Side-chain substitutions in a minibinder against an Eggerthellaceae protein

The target is a predicted transcriptional regulator with C-terminal CBS domains, from Eggerthellaceae.

Target sequence: MANNVGQTASASHAALDSRNEASVILGRNVTRLRKQAKITKQKFALMVDVGRPFLNRIENGTADPRLSVILRLAEALETTPQELLTDPGEAPVQNAPKRHARLI

Starting sequence of the 92-residue minibinder: GDRALLRRAERYYAELQRVRRTSGDTPAGVRRIRELVEILRRLRDEVERKLRRGEIKDPELRHEFKVVAKALRFTIRQGEEALAAAARRAAQ

Folding the sequences together gives this model.
Amino acid sequence: MANNVGQTASASHAALDSRNEASVILGRNVTRLRKQAKITKQKFALMVDVGRPFLNRIENGTADPRLSVILRLAEALETTPQELLTDPGEAPVQNAPKRHARLI
Amino acid sequence: GDRALLRRAERYYAELQRVRRTSGDTPAGVRRIRELVEILRRLRDEVERKLRRGEIKDPELRHEFKVVAKALRFTIRQGEEALAAAARRAAQ
């Protein structure tokens, strides 16, 4: 009886790490800030013009959005791209909040 | 009614974003963006007017109006930036 339990756990870990870590952090922050503003996924997708399926992938951490999309998300959520890409559980807050909303 | 206004506003600001993304650097796209910005400004003015005058009594609908007003301001600014960029290209 070969013992491969440790390798199975390692393979499961590797599969979970296949997603881009930045994409996972982005998705969590987008979800959090959107819900904080009480905006549904449907309305938010229309607002930022990303399509609801793509927004689902962004929020699930499985999208690789272009920088231009990340900038639109930040502006619509009245935050910065840096805040969207910083894990709040691990993030040092060297970029303390300052005026970061793009004027429209 | 009020919900029809919201849906109309949503369709137009979504259209502006699509045109910006797909043809914002073409003469036809620029003309369409200019047209859409004017439409969106009128819609923003109407949505904001209803909010200021207290015409939206239902709290949930009033929240939707506030969200759409924010989206209108956001997309108008994006359209104005696209028009400014097009003007700079034409001057080169």

All structures and outcomes described here are computed predictions, and none rests on a measurement.

Trial 1. The starting design, which is the first baseline, receives four substitutions: Q to R at position 17 and R to E at position 18 in helix 1, with H to A at position 63 and F to Y at position 74 in helix 3. The baseline cannot be placed reliably on the target, so the original residues have no assignable partners. Should these substitutions be adopted, the target is expected to be held more weakly. The variant's placement is also uncertain, and no single change can be blamed.

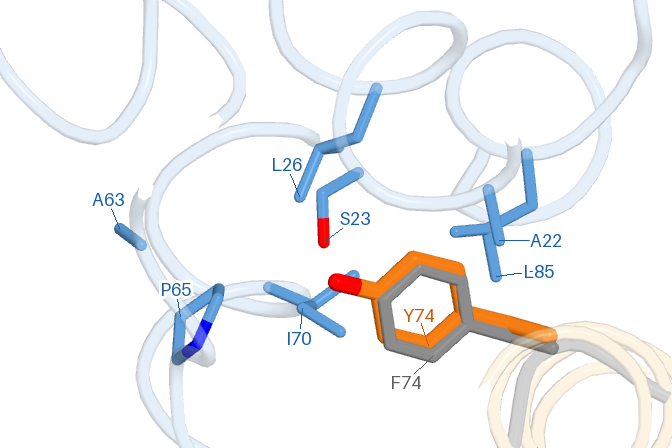
F to Y at position 74, with the old binder laid onto the new pose, showing the old side chain in gray, the new one in orange, and target residues including L26, P65 and I70 in blue. Dashes in these pictures mark polar contacts in a single prediction; a bond that most other predictions lack is treated as absent in the text.

Trial 2. K to F at position 70, in helix 3, replaces a positive side chain of unknown contacts with an aromatic ring. The change seems to hurt predicted binding. No dependable binding geometry emerges to explain why, and lysine is retained.

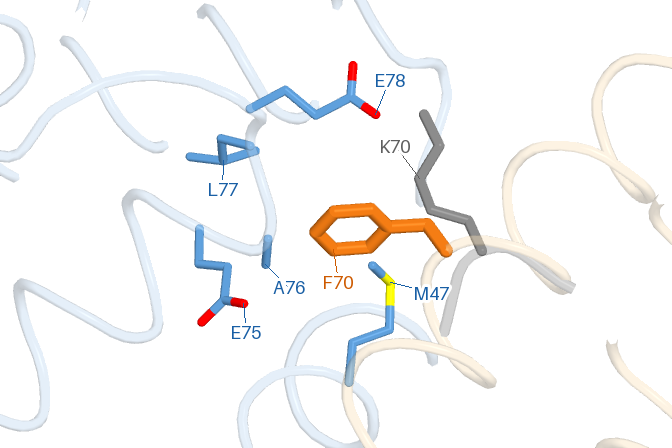
K to F at position 70, with target residues M47, E75, A76, L77 and E78.

Trial 3. F to N at position 74 exchanges a large hydrophobic residue in helix 3, its partners likewise undefined, for a small polar amide. The substitution is a predicted loss for binding. The complex remains too uncertain to suggest a cause, and the baseline stands.

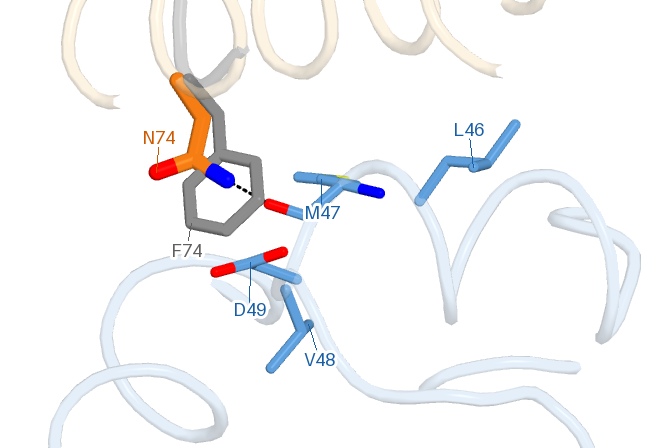
F to N at position 74, with the old binder superposed on the new pose and target residues L46, M47, V48 and D49 drawn.

Trial 4. E to L at position 10 makes an acidic site in helix 1 hydrophobic; what the glutamate touches cannot be established. With leucine in place, the modelled binder plausibly binds the target worse. It still has no settled position from which to infer a reason.

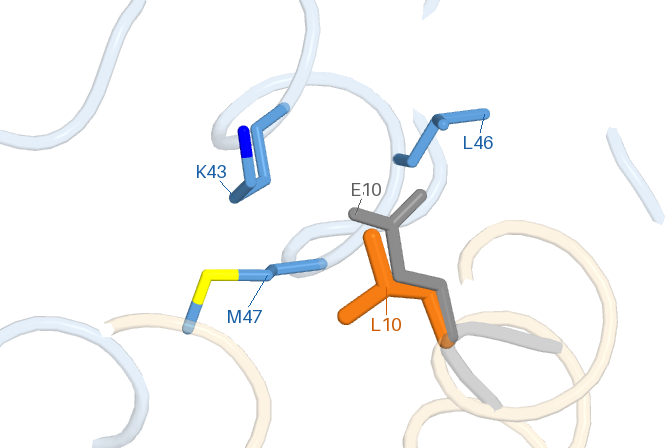
E to L at position 10, with the old binder overlaid on the new pose beside target residues K43, L46 and M47.

Trial 5. R to N at position 73 shortens and neutralizes a helix 3 side chain that has no defined partner. Against the baseline, the variant loses on predicted affinity. Its docking is unresolved, leaving the loss unexplained.

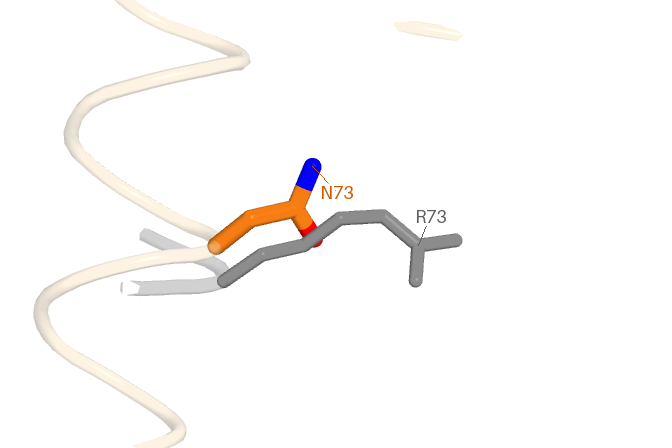
R to N at position 73, with no target residue near enough to be drawn.

Trial 6. E to V at position 10 replaces the helix 1 glutamate, whose contacts remain unknown, with a small branched residue. Should valine be adopted, the target is predicted to be held less tightly. Since leucine also fares worse, losing the carboxylate may be the common cause, although neither variant yields a trustworthy complex. The starting design remains the baseline.

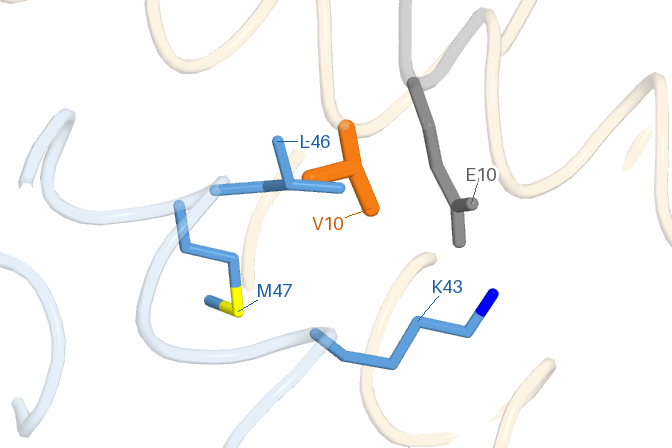
E to V at position 10, with target residues K43, L46 and M47.

Trial 7. Q to R at position 78 places a positive charge in helix 3, where the glutamine has no assignable contacts. The change seems to help predicted binding and is carried forward. The arginine makes no persistent contact with the target, so direct interactions do not account for the gain.

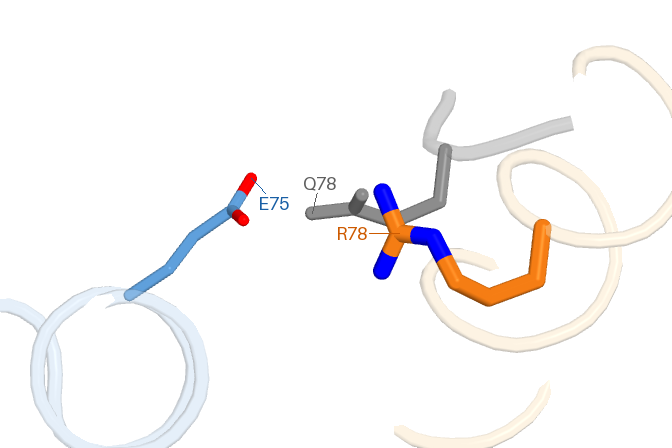
Q to R at position 78, with target residue E75.

Trial 8. T to N at position 75 alters a helix 3 residue that does not consistently touch the target. The substitution is a large predicted gain for binding and enters the baseline. Binder N75 forms a hydrogen bond to the backbone of target M47. Elsewhere, binder F74 settles against target V48 and R72, while binder R20 loses its salt bridge to target D49. The amide of asparagine extends farther than the hydroxyl of threonine, and by reaching the target's main chain it probably helps seat helix 3.

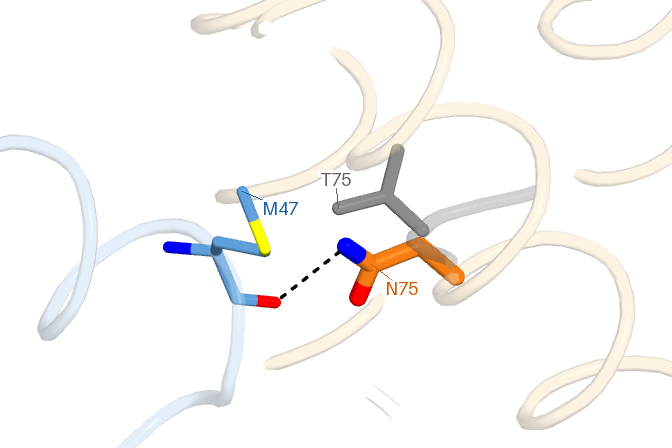
T to N at position 75, with target residue M47.

Trial 9. Four substitutions come together: Y to L at position 13 and Q to R at position 17 in helix 1, with A to E at position 71 and F to Y at position 74 in helix 3. In the baseline, binder Y13 rests on target L46, and binder Q17 hydrogen-bonds to the backbone of target L46 and M47 while touching D49. Binder A71 lies against target M47, and binder F74 covers target M47, V48, R72, E75 and A76. With all four in place, the modelled binder plausibly binds far worse. It can no longer be positioned with confidence, and the set is discarded. Disrupted backbone hydrogen bonds or a charge pressed against methionine could be responsible, but the effects cannot be separated.

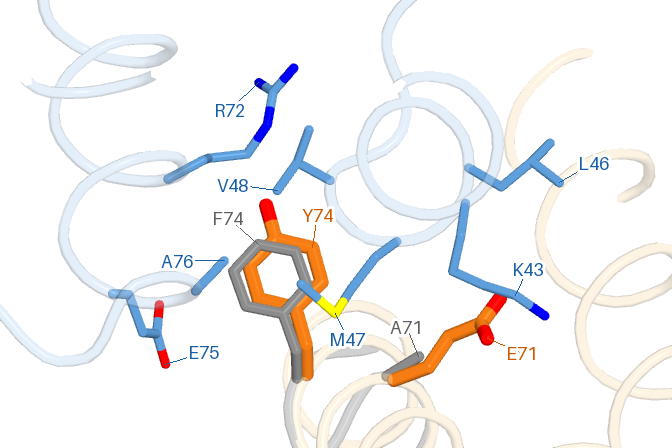
F to Y at position 74 and A to E at position 71, with target residues including L46, M47, V48, R72 and A76.

Trial 10. A to L at position 71 enlarges the helix 3 side chain that meets target M47. Against the baseline, this variant loses heavily on predicted affinity. The leucine touches target K43, L46 and M47, and binder R20 regains its salt bridge to target D49. However, binder Y13, Q17 and F74 lose their packing against target L46, D49 and V48, respectively. The added bulk probably shifts the binder out of a close fit, so that the leucine gains contacts at its neighbours' expense. Alanine is kept.

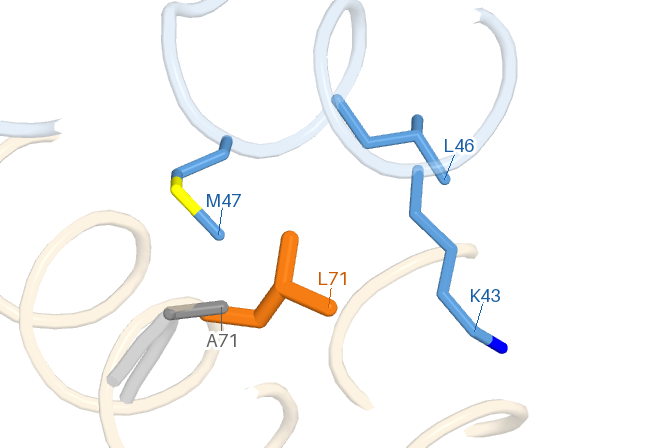
A to L at position 71, with target residues K43, L46 and M47.

Trial 11. Helix 3 receives K to T at position 70, A to L at position 71, R to P at position 77 and R to K at position 78. Beforehand, binder K70 and A71 both touch target M47, and K70 forms a salt bridge with target E78. Binder R77 lies against target E75 and pairs with its charge, while binder R78 contacts the like-charged target R72. Should this set be adopted, the target is expected to be held far more weakly. No reliable bound arrangement survives. The leucine is already unfavorable alone, and a helix-disrupting proline and the removal of salt-bridging side chains may add to the damage.

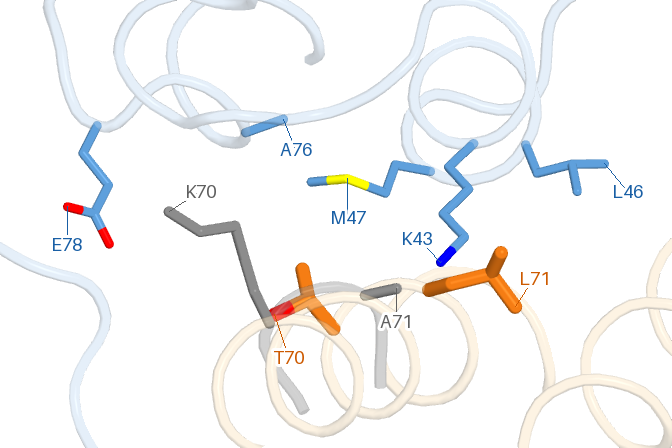
K to T at position 70 and A to L at position 71, with target residues K43, L46, M47, A76 and E78.

Trial 12. K to E at position 70 reverses the charge of the binder residue that touches target M47 and pairs with target E78. The change seems to hurt predicted binding severely. The complex becomes ill defined, most likely because attraction to target E78 gives way to repulsion between carboxylates. The baseline is unchanged.

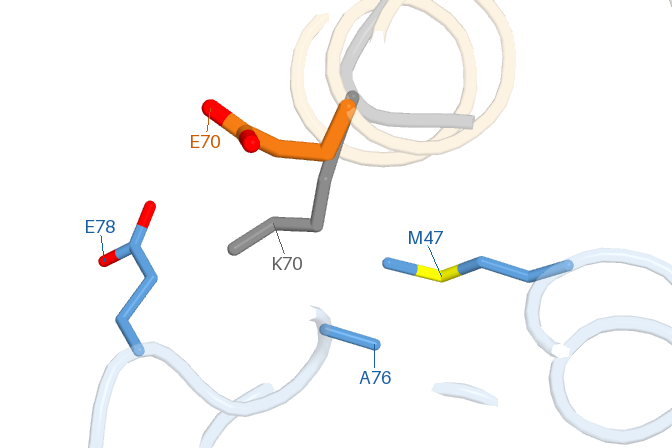
K to E at position 70, with target residues M47, A76 and E78.

Trial 13. K to R at position 70 puts a guanidinium group in place of the amine on the same side chain, which contacts target M47 and E78. The substitution is a predicted gain for binding and is carried forward. Binder R70 preserves the methionine contact and the salt bridge, adds packing against target I39 and E78, and hydrogen-bonds to the backbone of target A76. Binder R73 also pairs with target E78, while binder R78 ceases to rest on target R72. Arginine's length and additional donors probably let it engage a carboxylate and a backbone carbonyl together. A preference for positive charge here also fits the poorer results with phenylalanine, glutamate and the set containing threonine.

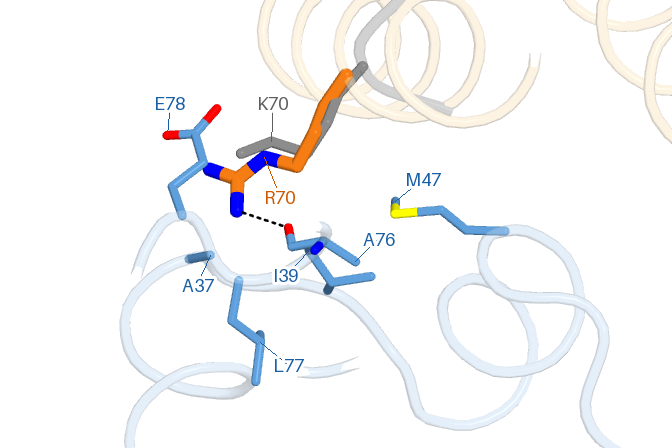
K to R at position 70, with target residues including I39, M47, A76 and E78.

Trial 14. V to E at position 68 introduces an acid in helix 3, where valine has no lasting contact with the target. With glutamate in place, the modelled binder plausibly binds about as well as before, and the substitution is not kept. Binder E68 forms a salt bridge with target K43, which also gains a hydrogen bond with binder Y13 and a contact with binder V67. These additions do not explain the unchanged result, though the cost of stripping water from charged groups may offset them.

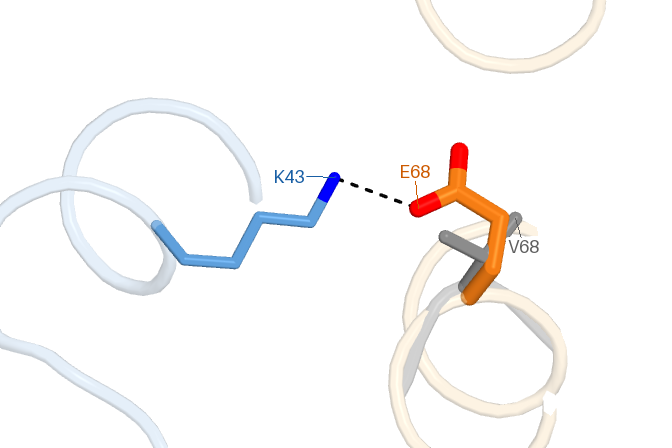
V to E at position 68, with target residue K43.

Trial 15. R to Q at position 21 neutralizes a helix 1 residue that forms a salt bridge with target D49. Against the baseline, the variant loses by a wide margin on predicted affinity. The glutamine finds no regular partner. In helix 3, binder H63 loses its hydrogen bond to the backbone of target K38, binder R70 leaves target M47, and binder E81 is no longer close to the like-charged target E75. Such scattered changes suggest that the salt bridge helps orient the whole binder, and arginine stays.

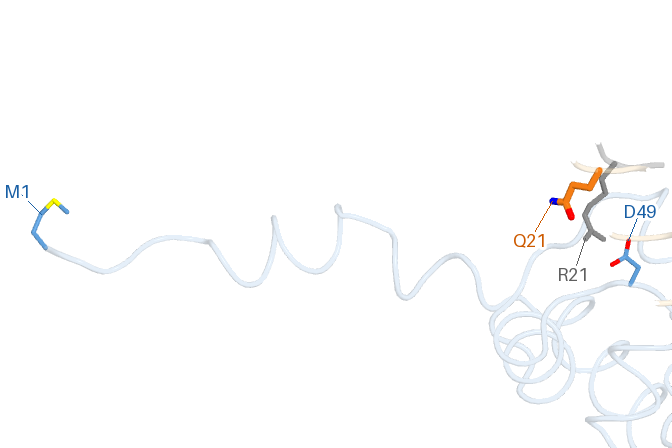
R to Q at position 21, with target residues M1 and D49.

Trial 16. E to A at position 64 trims a helix 3 side chain that has no stable partner on the target. Should alanine be adopted, the target is expected to be held about equally tightly. Alanine does not engage the target either, which suggests that this side chain contributes little to the interface. The baseline keeps its glutamate.

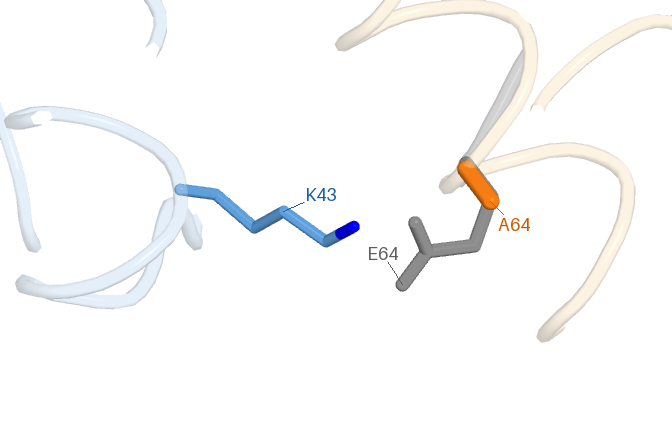
E to A at position 64, with target residue K43.

Trial 17. The substitutions are R to I at position 20 in helix 1, R to N at position 53 in helix 2, and F to A at position 74 with E to R at position 81 in helix 3. Binder R20 and R53 lack steady partners in the baseline. Binder F74 spans target M47, V48, R72, E75 and A76, and binder E81 sits near the similarly negative target E75. The combined change seems to help predicted binding and is accepted. Binder I20 and N53 remain unengaged, binder A74 touches only target A76, and binder R81 lies against target L71 and forms a salt bridge with target E75. Binder R78 now touches and pairs with target D49, and binder R70 rests on target A76, whereas binder Y13 leaves target L46 and binder R77 gives up target E75. Turning repulsion into attraction at position 81 is a plausible contributor, as is the room freed at position 74, but no variant isolates either.

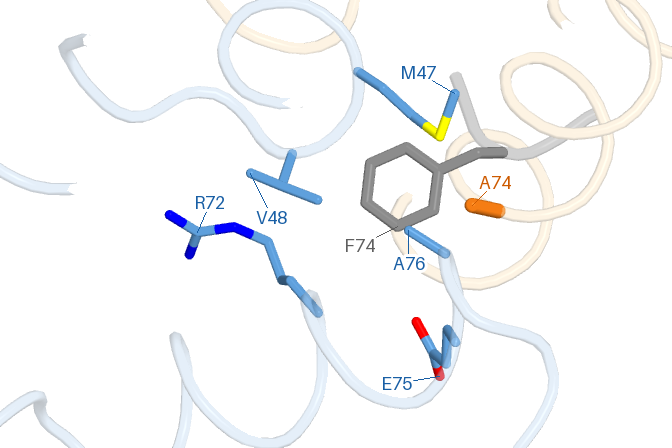
F to A at position 74, with target residues M47, V48, R72, E75 and A76.

The best design overall is the product of trial 17. It carries that trial's four substitutions along with Q to R at position 78, T to N at position 75 and K to R at position 70. It is predicted to bind far better than the starting design, and its interface is modelled with confidence.

Final sequence: GDRALLRRAERYYAELQRVIRTSGDTPAGVRRIRELVEILRRLRDEVERKLRNGEIKDPELRHEFKVVARALRANIRRGERALAAAARRAAQ

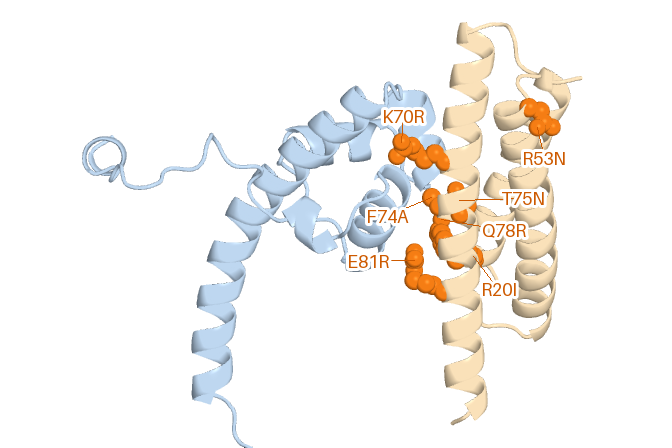
The whole final complex, with the target in pale blue, the binder in pale orange, and the side chains that differ from the start as orange spheres.

The predictions favor a binder that fits closely around target M47 and hydrogen-bonds to the backbone there. Amides at binder positions 17 and 75 supply those bonds, while binder Y13, R70 and the small A71 meet the methionine. Binder V67 and A74 add nonpolar contacts with target I39 and A76, respectively, and binder H63 bonds to the backbone of target K38. An aromatic ring at position 74 appears dispensable in the final context, although asparagine there is unfavorable in the starting design.

Around this center, the predictions favor arginines facing the target's acids: binder positions 21 and 78 for D49, 70 and 73 for E78, and 81 for E75. Single substitutions support the pairings at positions 21 and 70 most directly. Glutamate is preferred over leucine or valine at binder position 10, which pairs with target K43 in the final model. The changes to avoid are added bulk at position 71, an acid at position 70 and loss of charge at position 21, with proline in helix 3 suspect but untested alone. Extra contacts, as at positions 68 and 71, do not by themselves improve predicted binding.